Scientist: The target is a ferritin-like domain-containing protein from leotiomyceta, possibly just one domain of it, with this sequence: MKTFALTSALLAAVVSAAPTSLEKRNTTDIDPTILNYALTLEHLEAAFYHRGLAKFTKADFANAGFKDSRFYTNLKQVAADEATHVSALTATLKAAGQTAVKACKYDFGLTDPASFVDLASVLEGVGVSAYLGAASSITDKDYLTTAGSILTVEARHNAWIRREKNQFPFAQAFDTPLSFNAVYTLASGFITSCPKDNPALPVKAYASLSAGMSTRYHKGDNITFSVKSDSDLPTSDLYIAWPAVTGTIFVAASVENGQVVSTVPKGSAAGPAGQAYALLVKGNTELADENTIAGPAIVNIFV

The starting design is a 69-residue minibinder: MDKEVLSLMFYIIVSNNDFDDGAVDKALDYLRKFYGADDDDLDELLDFMREFYGLDDDATYDDVKDYLR

Predicted starting complex, target first:
């Protein structure tokens, strides 16, 4: 009879010891970090459109060749969408009991409507690549759905802007996921300072890589890159990595007169094409943080 | 409260209402309702817009709208 009472006490102890509170610690959950990474980019995009709309009038855009009667209305709606993305991610972070990052200060180098529209196309494409690269790290499926809903809107923004630039809006069948550090490298070029009380992001910028003055590349073209690095470049085992969903393409690179020379990959029907990304790496077996020397450089590949 | 986002939305709303006499009220009502901006937030936003657009320290929301027209 007393053996049964000991069995009941053990079951009660197991139930009361269920350590669900230990499993709820935020230190193992990367989702708030990813949401703040995304919010950092959304703040940058909202500021970009705010400053462009302040600097350039409807007439300025029309005089620069953006003459569709709906162009300025569409541009304002794209800007409003980016403001909404900031609000939505801020609310999501606060509902999760997390501190949302505040906007930084920026310098976009805005000089004319055409270069503003060029940079808008770049930023929308980078936004898509940021969400795609982060998607596999998101653990909450509701956050994954939110990220997907935003990236598809930014893909539509990019397609519309490419059309307005007389570029093919459907340049490739797959957009390119980028790593956190690759995206941060591109974004950090526009950030001059951030609020000190912003939560830290576990990201590090690579050295800057930029392509030559030509903005019109085709598959197989020669391409020359400038590197802004404090360190000497390796003299061997250098490649340009071209990330793609179907596999990163590595093309041999060499240093000539202090510049990096290579060729635009011929690739496949699946890409790279349209807004592509080039990273200077050591070795040709994988693209990883530890072997990345510089980049991304943004390269628009016409087909 | 991100003042740059509020400033962007203020412009978009007044512009979409053709800078009409009621456009400022519509913009501020939107910021209160959808962004939860209180009177202090809107005072700070006006200060932000004065600095951002290079307006006088006593510029009103209607002065900002008229500048933006």

How does it sit on the target?

Colleague: Every structure and effect here is a prediction, and none rests on a binding measurement. The binder lays its first helix across a helical, alanine-rich face of the target. Binder Val5, Leu8, Met9 and Ile12 cover a patch that includes target Ala46, Ala79, Ala80, Ala83 and Val86. Binder Glu4, Ser7, Leu8 and Phe52 gather around target His50, and Glu4 also forms a salt bridge with target Arg51. At one end, binder Asp2 hydrogen-bonds to target His43. At the other, binder Tyr11 reaches target Leu53 and Tyr72, while binder Ser15 and Asn16 hydrogen-bond to target Lys76.

Scientist: What does Y11I do, in the first helix?

Colleague: It is predicted to weaken binding sharply. Binder Tyr11 rests against target Leu53 and hydrogen-bonds to target Tyr72, whereas the mutant has no reliable docked position. Isoleucine lacks the hydroxyl, is shorter, and branches right next to the backbone. This mutant alone cannot say which difference matters. The starting design remains the incumbent, our best so far.

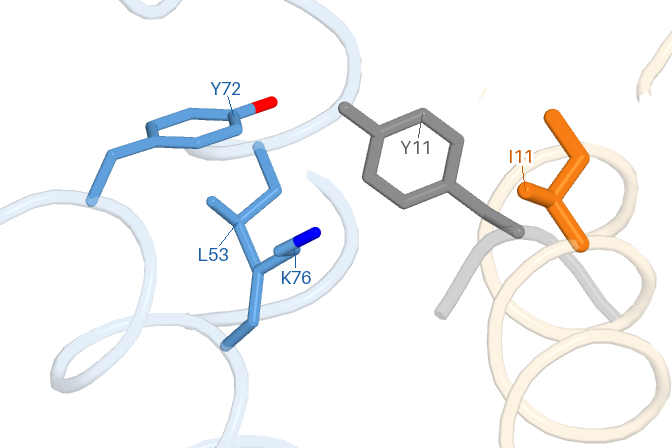
Y11I beside target Leu53, Tyr72 and Lys76, with the old side chain gray, the new one orange and target residues blue. The close-ups each come from a single predicted structure, whose polar contacts are dashed; only those that persist from model to model count as bonds in the text.

Scientist: And S7A, a turn earlier in that helix?

Colleague: Predicted binding is improved, and this mutant becomes the incumbent. Binder Ser7 both touches and hydrogen-bonds to target His50, and alanine keeps only the nonpolar contact. However, binder Tyr53 in the third helix now lies against His50 and hydrogen-bonds to it, while binder Phe52 loses touch with target Ala54. Removing the serine hydroxyl may free the histidine for a better partner. Alanine also favors helices, which could help.

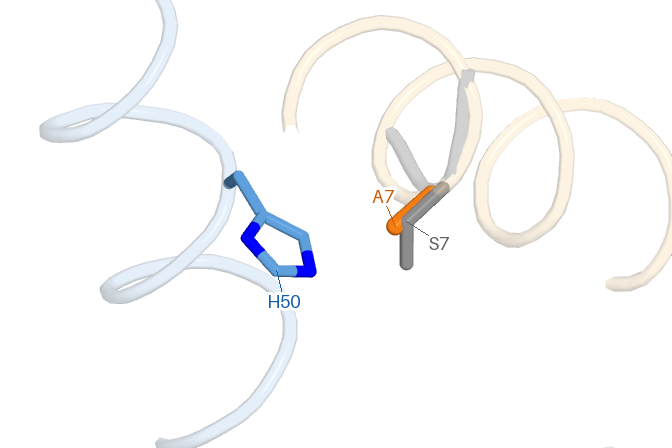
S7A with target His50.

Scientist: What comes of M9R/I12L/F34V?

Colleague: Together they are predicted to strengthen binding, so all three are carried forward. Binder Met9 lies on target Ala80 and Ala83. Arginine gives up Ala80 but keeps Ala83 and adds a hydrogen bond to target Thr84. Binder Leu12 covers target Ala79 and Ala80, as isoleucine does, and also reaches target Lys76. Position 34, in the second helix, has no lasting target contact with either residue, though neighboring binder Tyr35 gains a hydrogen bond to target Ser87. This mutant cannot divide the credit among the swaps.

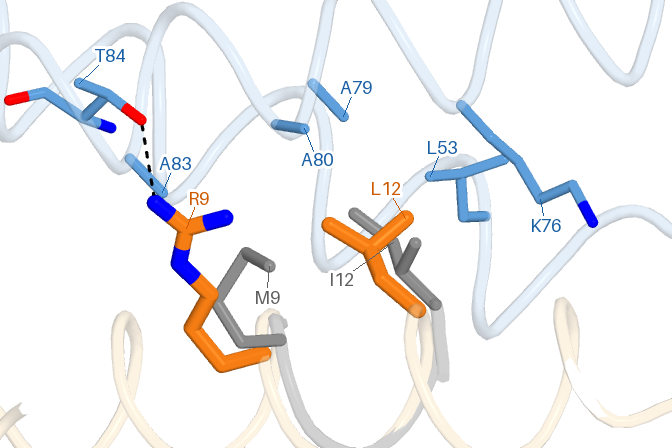
I12L and M9R with target Leu53, Lys76, Ala79, Ala80, Ala83 and Thr84.

Scientist: What if R9M puts the methionine back?

Colleague: Predicted binding is greatly reduced, so arginine stays. Binder Met9 still touches target Ala83, but the hydrogen bond to target Thr84 is gone. This isolates position 9 and shows that arginine matters in the incumbent. It probably suits the spot because its stem can lie over the alanine while its polar tip reaches the threonine.

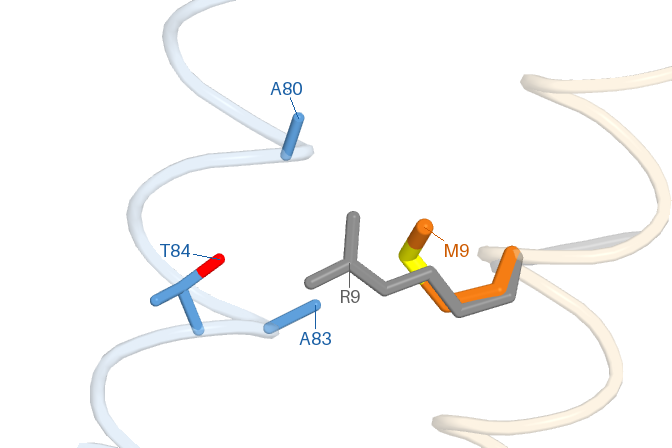
R9M with target Ala80, Ala83 and Thr84.

Scientist: How does A7E fare?

Colleague: The swap is predicted to weaken binding severely, and Ala7 is kept. That alanine sits directly against target His50, and with glutamate no dependable complex emerges. I infer that a long, charged side chain is hard to fit among the binder residues surrounding that histidine, where the smaller serine and alanine both find room.

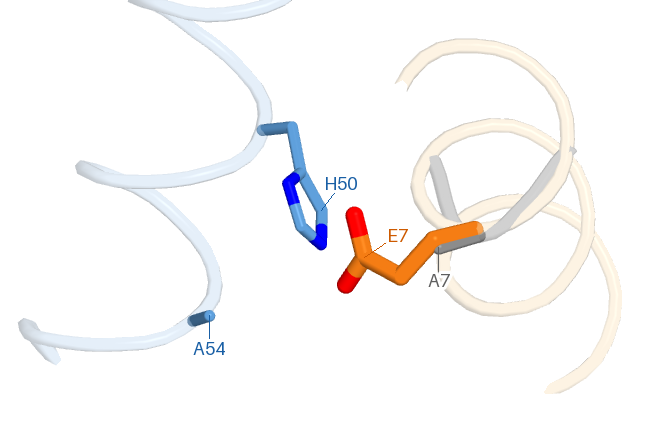
A7E laid onto the earlier design's pose, with target His50 and Ala54.

Scientist: What about S15W, farther along the first helix?

Colleague: There is a large drop in predicted binding, and the incumbent stands. Binder Ser15 hydrogen-bonds to target Lys76, while the tryptophan mutant has no trustworthy placement. Tryptophan cannot accept a hydrogen bond as the serine hydroxyl does, and its bulk may crowd this end of the interface.

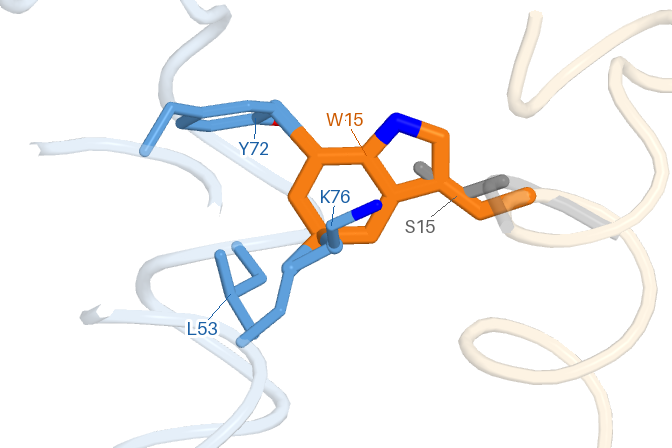
S15W with target Leu53, Tyr72 and Lys76.

Scientist: And L8F, from one hydrophobic residue to another?

Colleague: Predicted binding is strongly reduced, so leucine stays. Binder Leu8 sits centrally, among target Ala46, His50 and Ala79, and with phenylalanine the docking becomes uncertain. Alanines make a shallow surface with little to move aside, so a larger, rigid ring may hold the helices apart.

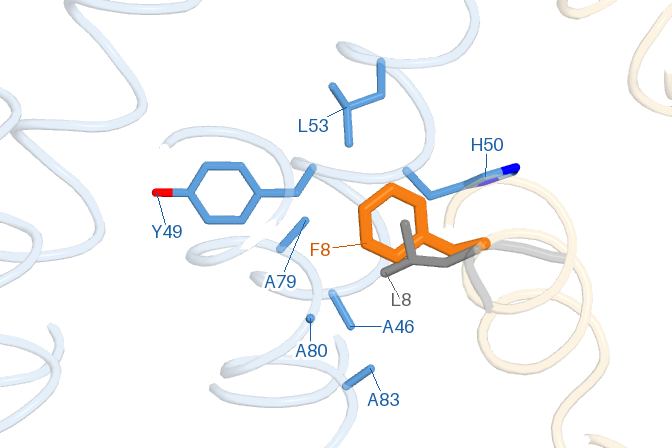
L8F laid onto the earlier design's pose, with target Ala46, Tyr49, His50, Leu53, Ala79, Ala80 and Ala83.

Scientist: What happens with D2N/E4G/S15L?

Colleague: The combination is predicted to weaken binding greatly and is dropped. In the incumbent, binder Asp2, in the opening loop, hydrogen-bonds to target His43. Binder Glu4 contacts target Ala47, hydrogen-bonds to His50 and pairs with Arg51, and binder Ser15 bonds to target Lys76. The mutant yields no credible arrangement. Glycine removes the salt-bridging side chain and can loosen a helix, while leucine removes the serine hydroxyl, but no single swap can be blamed.

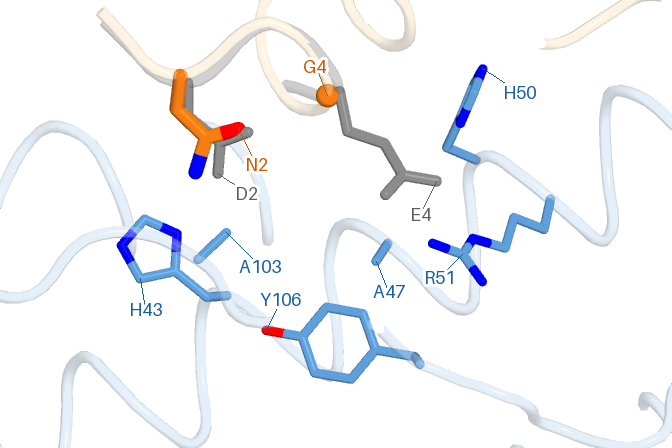
E4G and D2N laid onto the earlier design's pose, with target His43, Ala47, His50, Arg51, Ala103 and Tyr106.

Scientist: Back at position 11, what does Y11L give?

Colleague: Predicted binding is improved, making this the new incumbent. Binder Leu11 gives up the hydrogen bond to target Tyr72 but keeps target Leu53 and adds Ala54. Binder Tyr53 also gains contact with that alanine. So the tyrosine's hydrogen bond is dispensable here, and the isoleucine result more likely reflects shape. Leucine branches farther from the backbone and generally sits more easily in a helix. The comparison is imperfect, though, because Y11I is a mutant of the starting design.

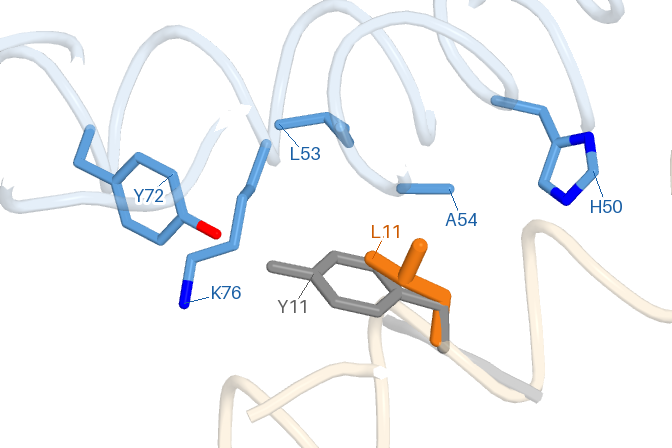
Y11L with target His50, Leu53, Ala54, Tyr72 and Lys76.

Scientist: What does F52K do in the third helix?

Colleague: It is predicted to weaken binding markedly, so phenylalanine remains. Binder Phe52 rests on target His50 and Arg51. Lysine makes no persistent target contact, and the binder adopts a different pose. A flat ring suits those flat side chains, whereas lysine probably loses that fit and would bring a positive charge close to the arginine.

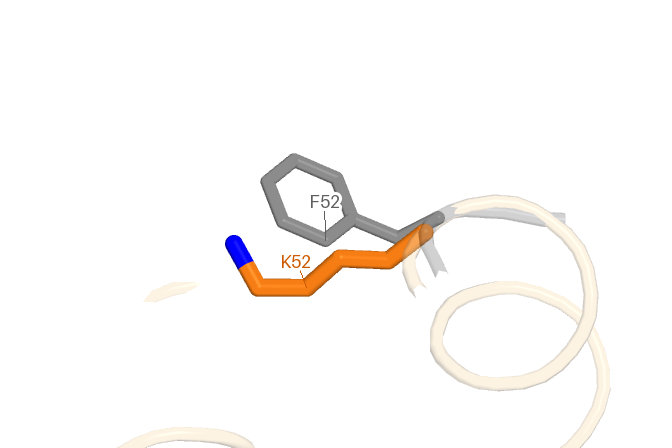
F52K with the old binder laid onto the new pose, and no target residue near enough to be drawn.

Scientist: And Y35K, in the second helix?

Colleague: Predicted binding falls steeply, and the incumbent is kept. Binder Tyr35 hydrogen-bonds to target Ser87, and the lysine mutant has no convincing binding position. The rigid ring may hold its hydroxyl in place or support the binder's own fold. That hydrogen bond alone hardly explains so large a change.

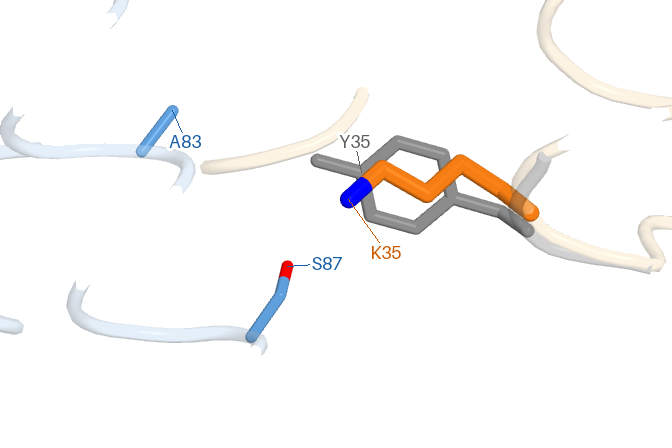
Y35K laid onto the earlier design's pose, with target Ala83 and Ser87.

Scientist: How about D2N/L11M/L12M?

Colleague: Predicted binding is much reduced, and none of the swaps is retained. Binder Asn2 keeps the aspartate's contacts with target His43, and binder Met11 still touches target Leu53 and Ala54. Binder Met12 holds target Lys76 and Ala80 but loses Ala79. Elsewhere, binder Glu4 no longer rests against target His50, binder Leu8 leaves target Ala46, and binder Arg9 leaves target Ala83. The flexible methionines may seat the helix less snugly, although the lost charge at position 2 could also contribute.

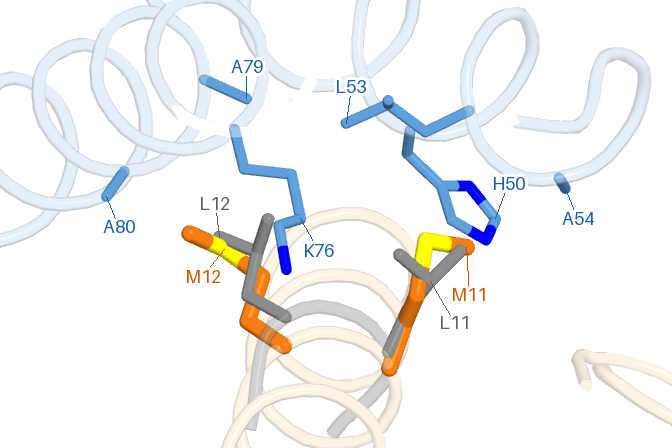
L12M and L11M with target His50, Leu53, Ala54, Lys76, Ala79 and Ala80.

Scientist: What is the result of E4S/Y35Q/L68I?

Colleague: These swaps are predicted to weaken binding substantially, leaving the incumbent in place. There, binder Glu4 engages target Ala47, His50 and Arg51, binder Tyr35 bonds to target Ser87, and binder Leu68 in the fourth helix touches target Ala54. The mutant cannot be placed with any certainty. Serine cannot form the salt bridge, glutamine lacks the ring, and isoleucine changes the branching, so any of them could contribute.

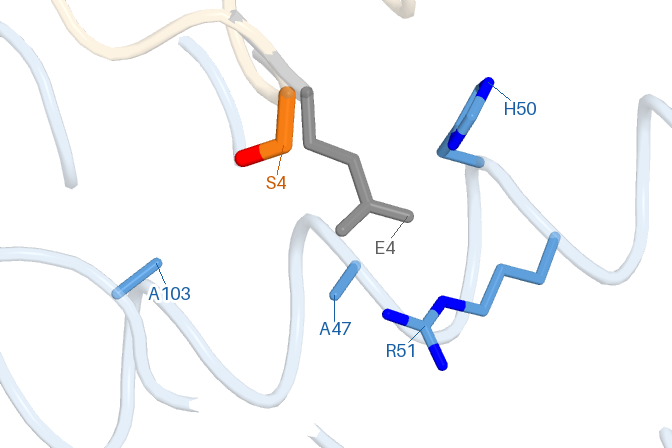
E4S laid onto the earlier design's pose, with target Ala47, His50, Arg51 and Ala103.

Scientist: And D2M/L8Q/Y35N?

Colleague: Predicted binding is far weaker, with no reliable model of the complex, so the incumbent stays. Methionine replaces the binder aspartate that bonds to target His43, and asparagine replaces the tyrosine that reaches target Ser87. Glutamine would put a polar amide where binder Leu8 meets target Ala46, His50 and Ala79. Burying it there is plausibly costly, but these effects cannot be separated.

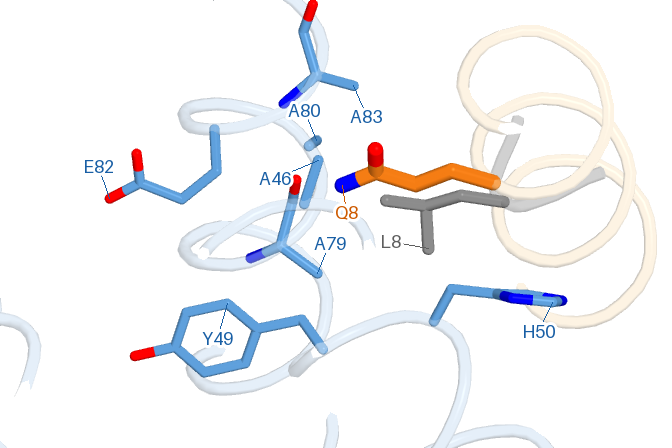
L8Q laid onto the earlier design's pose, with target Ala46, Tyr49, His50, Ala79, Ala80, Glu82 and Ala83.

Scientist: Which design is best overall?

Colleague: The one carrying S7A/M9R/Y11L/I12L/F34V. Its predicted binding is greatly improved over the start, and its interface is modelled with confidence. Its sequence is: MDKEVLALRFLLIVSNNDFDDGAVDKALDYLRKVYGADDDDLDELLDFMREFYGLDDDATYDDVKDYLR

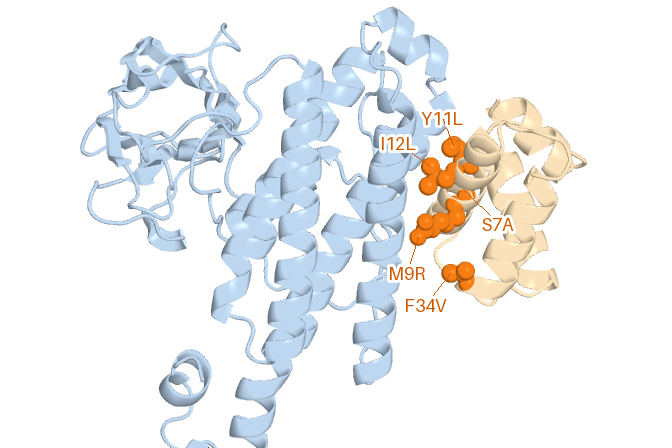
The whole final complex, with the target pale blue, the binder pale orange and side chains that differ from the start as orange spheres.

Scientist: So what does this target want from a binder?

Colleague: The predictions favor a helix that lays moderately sized nonpolar side chains on the alanine-rich face: binder Val5, Leu8, Leu11 and Leu12, though Val5 is never varied and Leu12 never tested alone. Around target His50, they favor a small residue at binder position 7 and aromatic rings at 52 and 53, the latter judged from its contacts only.

At the rim, they favor binder Arg9 reaching target Thr84, a small polar Ser15 beside target Lys76, and Tyr35 at target Ser87. Binder Asp2 at target His43 and Glu4 at target Arg51 look worth keeping, though they change only in combinations. The swaps to avoid are bulky rings at 8 or 15, glutamate at 7, methionine at 9, lysine at 35 or 52, and probably isoleucine at 11.